The target is a helix-hairpin-helix DNA-binding motif class 1 domain-containing protein from Gammaproteobacteria.

Target sequence: MFKHIVMAVALMFAAFTAQAADTIDINQADEQVLASELVGIGPTKAKAIVKHREEHGPFRNADELTEVSGIGEKTVEKIRDKLSFSDESK

Starting nanobody, numbered sequentially along the chain like the target: EVQLQASGGGLVQAGGSLRLSCAASRSLSDFKSMGWYRQAPGKQRELVASIRRDGSTNYPDSVKGRFAISRDNAENTVYLQMNSLKPEDTAVYYCNTITFRGRAFWGQGTQVTVSS

Folding the sequences together gives this model.
């Protein structure tokens, strides 16, 4: 009984946790969306993000944001769960 | 607010086919692109198909020629036709949409299991 209950709960929990939330695509979002939706990202940092992806290609993961001037690990930690990474930067 | 409902997953033998569906709560014309991603346990989520507003598509080499994304604008639904399935295609599959402003909305995952 306990094993069946745990297995059922785990399956339900796994299905629930597999549901994705809304995200901001760091490679597709414009400066206004970046600045308005991402905590710690103002207009200057938003412009720097767009410039970086235009010059170096799309971001592959959240840690690569630290390559943008003014964005450190503390900022990345705050926004990581809000981001997604399409393979195009336009 | 956009809601996406993915369906069509299941258990299938290697070499078989499945068609996944993703119904959107809004017109597909509201989005810049739509896509399918998959994630196996312990692996990163990866793109398997995308379709842009102009109808152009993109696929990674691992599925090219086997998978086909399509859409039905009248039904607000995106499809993924998966053919010649392999055990390595086993994953949870997610659909998404990306707005013109870069916000992405994600459906619930649907499990695809390919047995040898």
């Amino acid at each position: 009984m306990f094993k069946h209950i745990v297995m059922a709960v785990a399956l339900m929990f796994a299905a629930f946790t597999a549901q994705a939330a809304d995200t901001i695509d760091i490679n597709q979002a414009d400066e206004q969306v970046l600045a308005s939706e991402l905590v710690g990202i103002g207009p200057t940092k938003a412009k720097a993000i767009v410039k970086h992806r235009e010059e170096h290609g799309p971001f592959r993961n959240a840690d690569e944001l630290t390559e943008v001037s003014g964005i450190g690990e503390k900022t990345v930690e705050k926004i990581r769960d809000k981001l997604s990474f399409s393979d195009e930067s336009k | 607010e956009v809601q996406l409902q993915a369906s069509g997953g299941g258990l299938v033998q290697a070499g078989g086919s499945l068609r996944l569906s993703c119904a959107a709560s809004r017109s597909l014309s509201d989005f810049k692109s739509m896509g399918w991603y998959r994630q196996a346990p312990g692996k990163q989520r990866e793109l398997v198909a995308s379709i842009r507003r102009d109808g152009s598509t993109n696929y990674p080499d691992s599925v090219k020629g086997r998978f086909a994304i399509s859409r039905d604008n009248a039904e607000n639904t995106v499809y993924l036709q998966m053919n010649s399935l392999k055990p390595e295609d086993t994953a949870v599959y997610y659909c998404n949409t990306i707005t013109f402003r870069g916000r992405a909305f994600w459906g619930q995952g649907t499990q695809v299991t390919v047995s040898s």

Nothing here comes from a binding measurement; every structure and every outcome is a prediction.

We begin with R to G at position 101, in the binder's CDR3, where the arginine rests against the target's V33. This replacement is predicted to leave binding essentially unchanged. The glycine only grazes the target's Q28, A29, D30 and V33, and the binder's R103 loses touch with target I24. The arginine seems dispensable in this setting, but the starting design remains the incumbent.

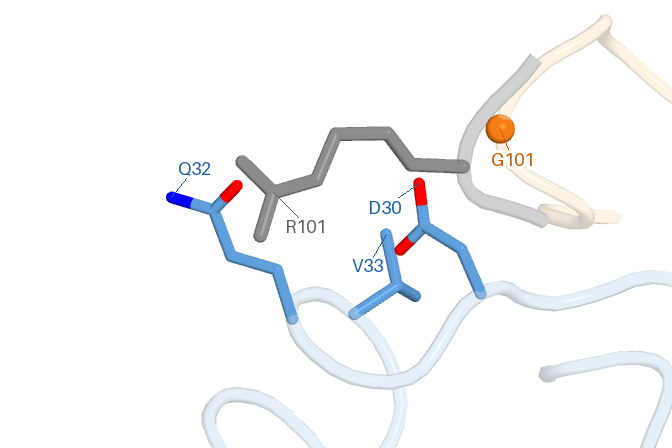
R to G at position 101 beside target D30, Q32 and V33, with the old side chain gray, the new one orange and the target's residues blue. Each close-up shows one of several predicted models, with close polar atoms joined by dashes; the text counts only contacts that most of the models share.

The next variant combines K to Y at position 32, I to Y at 98, R to Y at 103 and F to L at 105. On the target, K32 hydrogen-bonds to Q28 and the K90 backbone, I98 leans on Q28, R103 touches I24 and forms a salt bridge with E37, and F105 lies against D22. The prediction: a far worse binder. No reliable pose emerges. Losing the charge opposite E37 may matter, but we cannot single out one replacement.

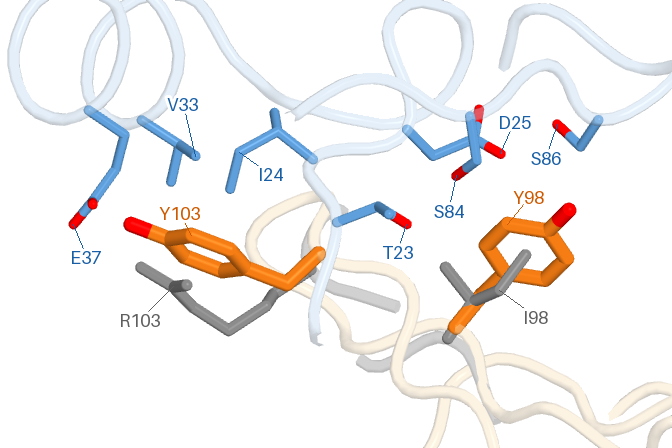
The tyrosines at 98 and 103, overlaid on the earlier pose near target T23, I24, D25, V33 and E37.

Now take S to F at position 29, K to R at 32, N to D at 58 and A to S at 104. S29 has no steady contact, K32 reaches target Q28 and K90, N58 in CDR2 hydrogen-bonds to target D87, and A104 pairs backbone to backbone with target T23. We compute much weaker binding. The model finds no convincing placement; an acid facing D87 is one suspect among four.

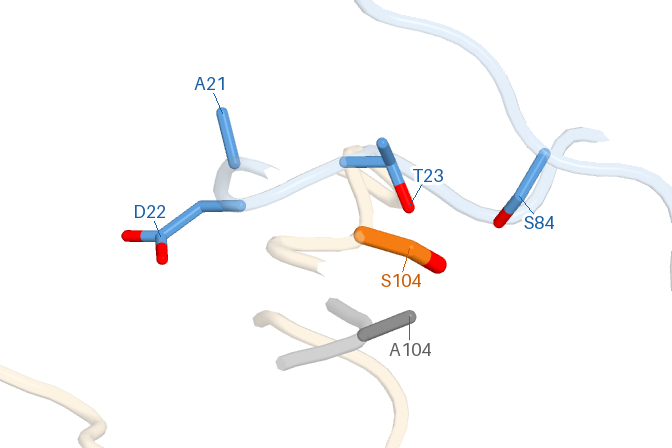
A to S at position 104, overlaid on the earlier pose near target A21, D22, T23 and S84.

Consider I to T at position 98, the CDR3 residue lying against target Q28. With this replacement, the modelled interaction is severely undermined. Yet threonine still touches Q28, and the binder's F100 gains a backbone hydrogen bond to target K90. The contacts do not explain the loss; perhaps isoleucine's nonpolar shape fills this spot better.

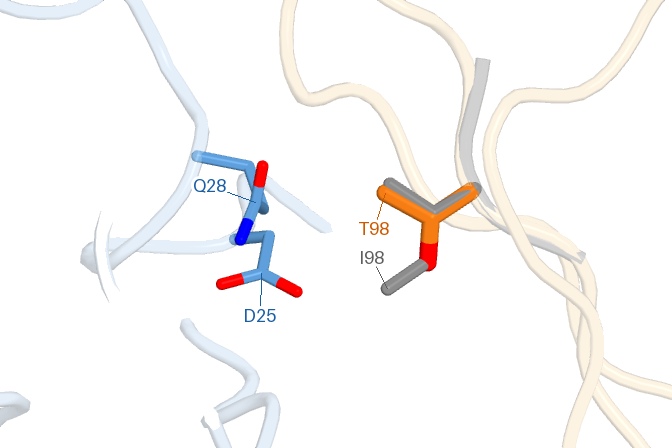
I to T at position 98 beside target D25 and Q28, with the old binder overlaid on the new pose.

Next comes G to R at position 102, whose backbone hydrogen-bonds to that of D25, in a target strand. This variant is likely to bind far less avidly than the incumbent. One replacement is enough to leave it without a dependable pose. Presumably the close backbone pairing leaves little room for a side chain, or needs a conformation that glycine adopts most easily.

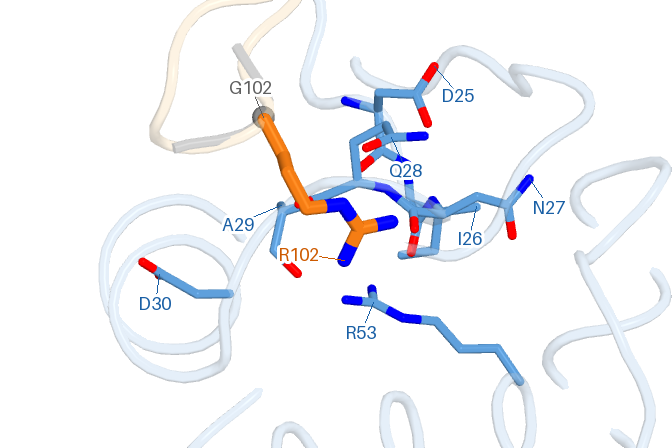
G to R at position 102, overlaid on the earlier pose near target D25 through D30 and R53.

We turn to R to N at position 52, N to K at 58, I to N at 98 and R to L at 101. The original residues contact the target's E88, D87, Q28 and V33 respectively, the first through a salt bridge. What happens to predicted binding is that it goes sharply down. The pose is uncertain, and although a polar residue at 98 recalls the threonine result, the other replacements could contribute.

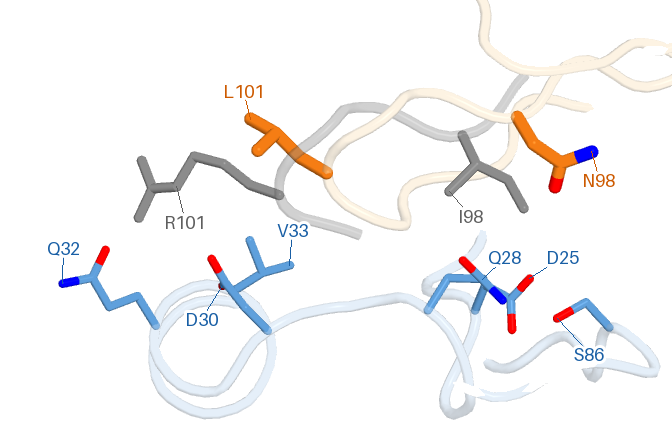
Leucine at 101 and asparagine at 98, with target D25, Q28, D30, Q32, V33 and S86.

Another variant carries K to L at position 32, R to I at 52, G to K at 102 and R to N at 103. These positions hold the hydrogen bonds to target Q28, K90 and D25, and the salt bridges to E88 and E37. The combination greatly weakens computed binding. No trustworthy complex forms, plausibly because both bridging charges and the glycine go at once.

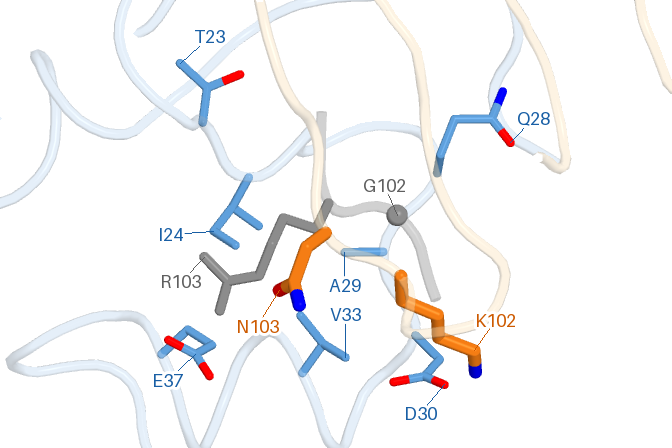
Lysine at 102 and asparagine at 103, overlaid on the earlier pose near target T23, I24, Q28, V33 and E37.

Now pair R to H at position 52, the partner of target E88, with G to M at 102, the backbone partner of target D25. The model's verdict: a much worse binder. It cannot settle on a pose. Histidine is mostly neutral and methionine adds bulk where glycine had none, so either could be responsible.

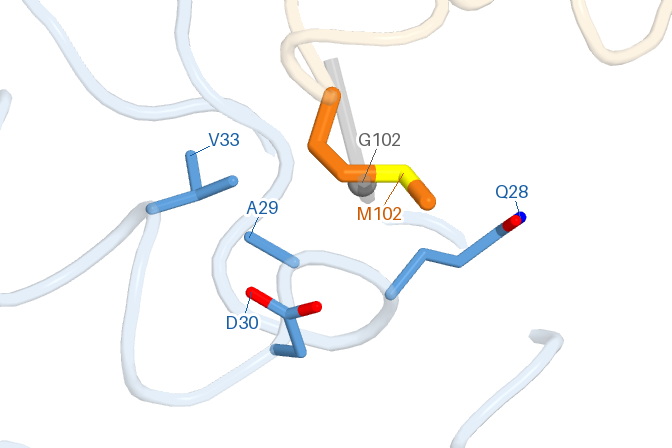
G to M at position 102 beside target Q28, A29, D30 and V33.

In CDR1, we have K to D at position 32, where lysine hydrogen-bonds to target Q28 and the K90 backbone. For this replacement, we compute tighter binding. The aspartate forms a salt bridge with K90, and the binder's F100 gains a backbone hydrogen bond to that same residue. The likely reason is that an attractive charge pair replaces two neighboring lysines. This variant becomes the incumbent.

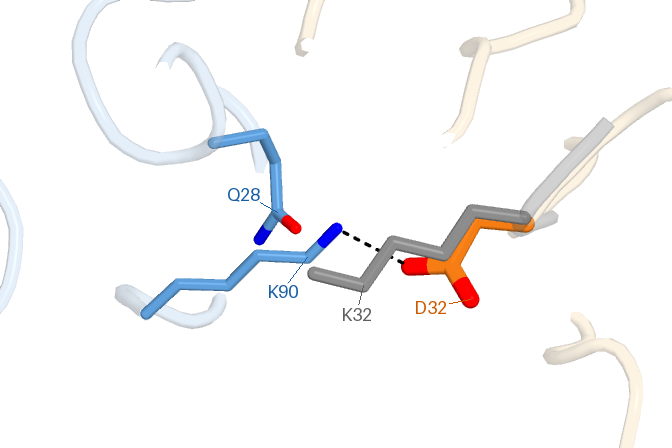
K to D at position 32, with target Q28 and K90.

On that background come F to R at position 100 and F to M at 105. F100 bonds through its backbone to target K90, and F105 rests on target D22. Due to this pair, the predicted interaction is badly undermined. Both contacts survive, so they offer no explanation, though a positive charge near K90 might be unwelcome.

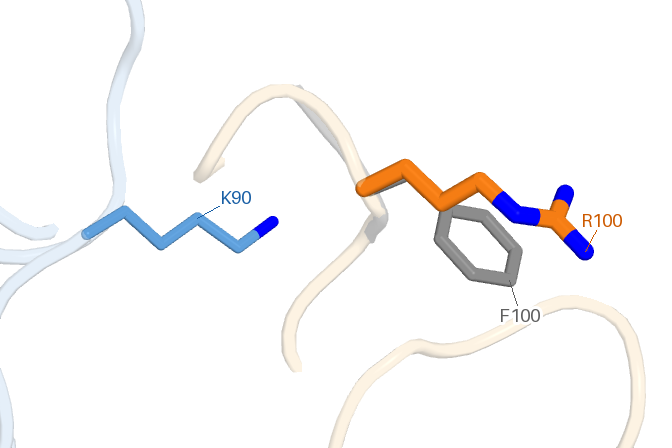
F to R at position 100, with target K90.

Next are N to Y at position 58, which hydrogen-bonds to target D87, and F to K at 105, against target D22. This variant is likely to bind about as well as the incumbent. K105 adds a salt bridge to D22, while Y58 lies against D87, which also gains a hydrogen bond from binder S50 and a salt bridge from binder R52. F100, however, loses its bond to target K90. Gains and losses may cancel, and the incumbent stays.

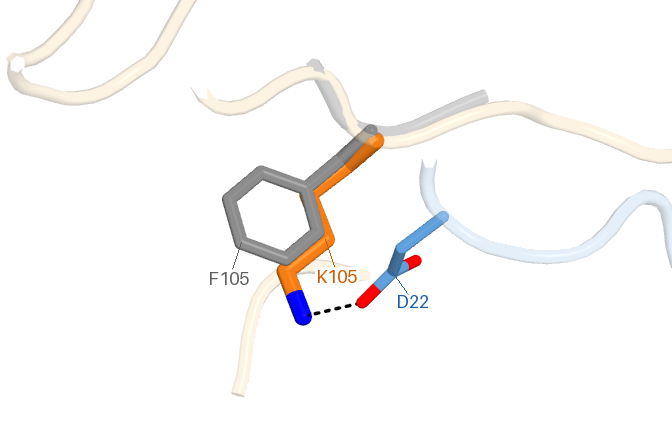
F to K at position 105, with target D22.

Now we have R to K at position 52, D to S at 54, R to K at 103 and F to K at 105. In the incumbent, R52 pairs with target E88, D54 has no steady contact, R103 bridges target D22 and E37 and touches I24, and F105 sits on D22. What happens to modelled binding is that it goes up. K52 keeps E88, S54 stays clear of the target, K103 holds E37 and touches V33, and K105 bridges to D22. Giving each of these three acids its own positive partner may help, though no replacement is isolated. All four carry forward in the new incumbent.

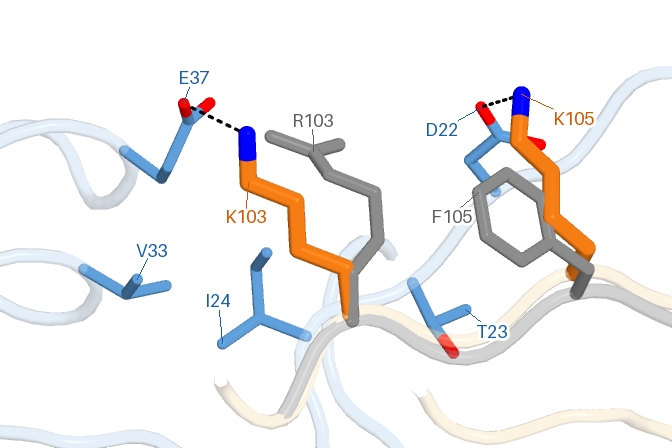
The lysines at 103 and 105, with target D22, T23, I24, V33 and E37.

Then come K to H at position 52, F to Y at 100, R to L at 101 and G to F at 102. On the target, K52 pairs with E88, F100 bonds to K90, R101 now bridges to D30 and touches V33, and G102 bonds to D25. These replacements are expected to weaken binding drastically. There is no credible pose, consistent with removing two salt-bridging charges and crowding position 102.

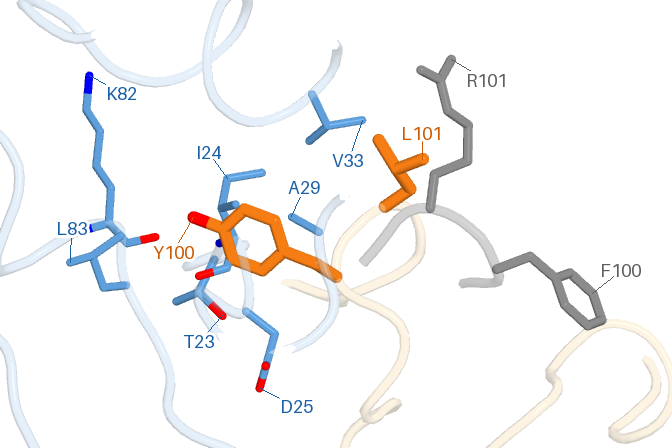
Leucine at 101 and tyrosine at 100, overlaid on the earlier pose near target D25, A29, V33, K82 and L83.

Within CDR2, take K to L at position 52 and N to D at 58. K52 bridges to target E88, while N58 now only brushes D87 and E88. The computed result: a far worse binder. Leucine scarcely reaches E88, and the aspartate sits close to both target acids. Binder K103 gains contact with target I24, but F100 loses its bond to K90. Probably an attraction has been traded for a repulsion.

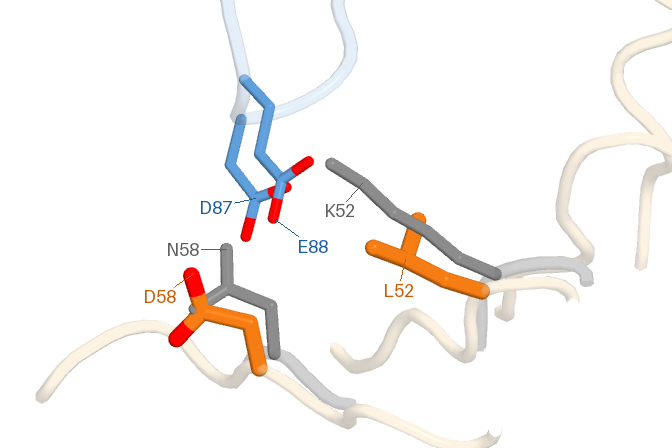
Leucine at 52 and aspartate at 58, with target D87 and E88.

The following variant has K to R at position 52, N to D at 58, K to R at 103 and K to F at 105. The lysines pair with target E88, E37 and D22 respectively, and N58 skirts D87 and E88. The calculation gives much weaker binding. R52 keeps E88, R103 bridges D22 and E37, and F105 touches D22 without a charge. Those three residues served in an earlier incumbent, so suspicion falls on D58, again beside the target's two acids.

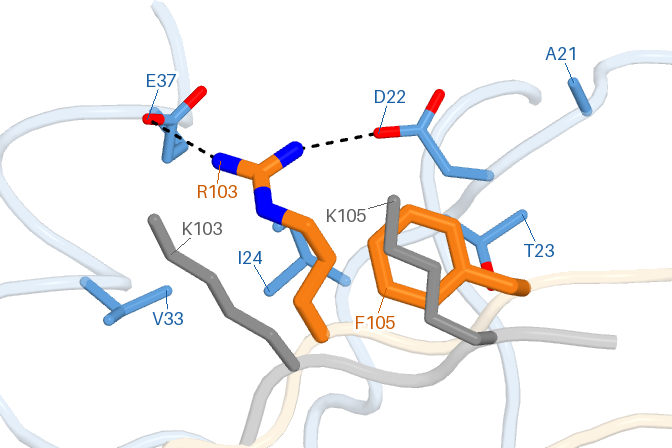
Arginine at 103 and phenylalanine at 105, with target A21 through I24, V33 and E37.

Consider T to D at position 99, which has no steady target contact, with K to R at 103, which touches target V33 and bridges to E37. Due to these replacements, the predicted interaction is reinforced. R103 keeps both partners, D99 makes no lasting contact, and binder F100 loses its bond to target K90. The contacts do not account for the gain, and neither replacement can claim it alone. Both are kept.

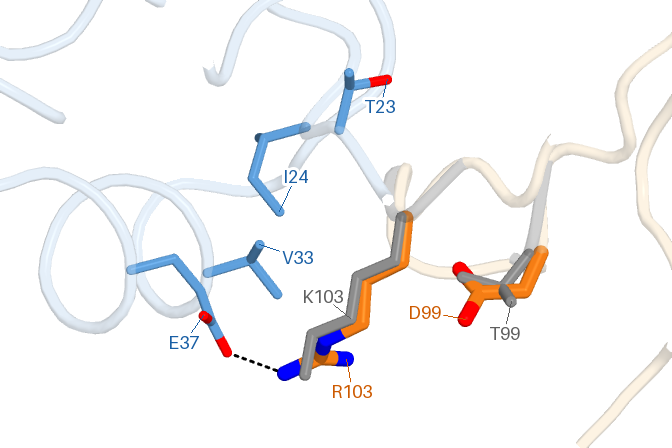
Arginine at 103 and aspartate at 99, with target T23, I24, V33 and E37.

That variant is the best overall, with a confidently modelled interface and far better predicted binding than the start. It carries D32, K52, S54, D99 and K105, with arginine restored at 103.

Final sequence: EVQLQASGGGLVQAGGSLRLSCAASRSLSDFDSMGWYRQAPGKQRELVASIKRSGSTNYPDSVKGRFAISRDNAENTVYLQMNSLKPEDTAVYYCNTIDFRGRAKWGQGTQVTVSS

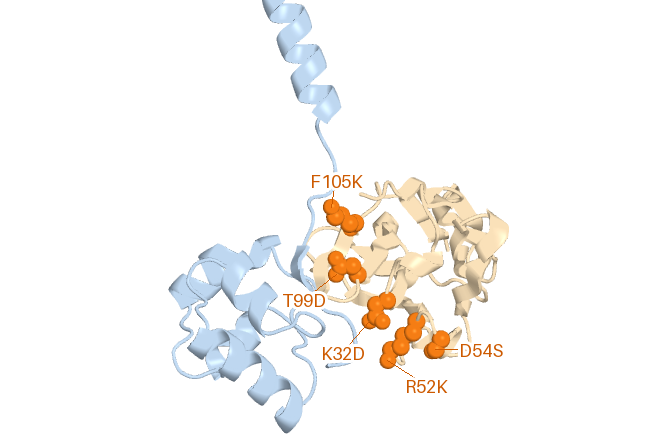
The final complex, with the target pale blue, the binder pale orange and side chains that differ from the start as orange spheres.

So what does this target want? The predictions favor a CDR3 whose backbone pairs with the target's strand, G102 with D25 and A104 with T23, with glycine kept at 102 and isoleucine at 98 against target D25 and Q28. In the framework, W106 hydrogen-bonds to target T23, and L47 and Q108 rest on target D87 and Q19, though none of the three is varied here.

Around that core, they favor matched charges: aspartate at 32 for target K90, and lysine or arginine at 52 for E88 and at 103 for E37. Lysine at 105 suits target D22 and arginine at 101 suits D30, although the starting design tolerates glycine at 101. They argue against bulk at 102, a small polar residue at 98, loss of the positive charge at 52, and an acid at 58 facing the target's D87 and E88.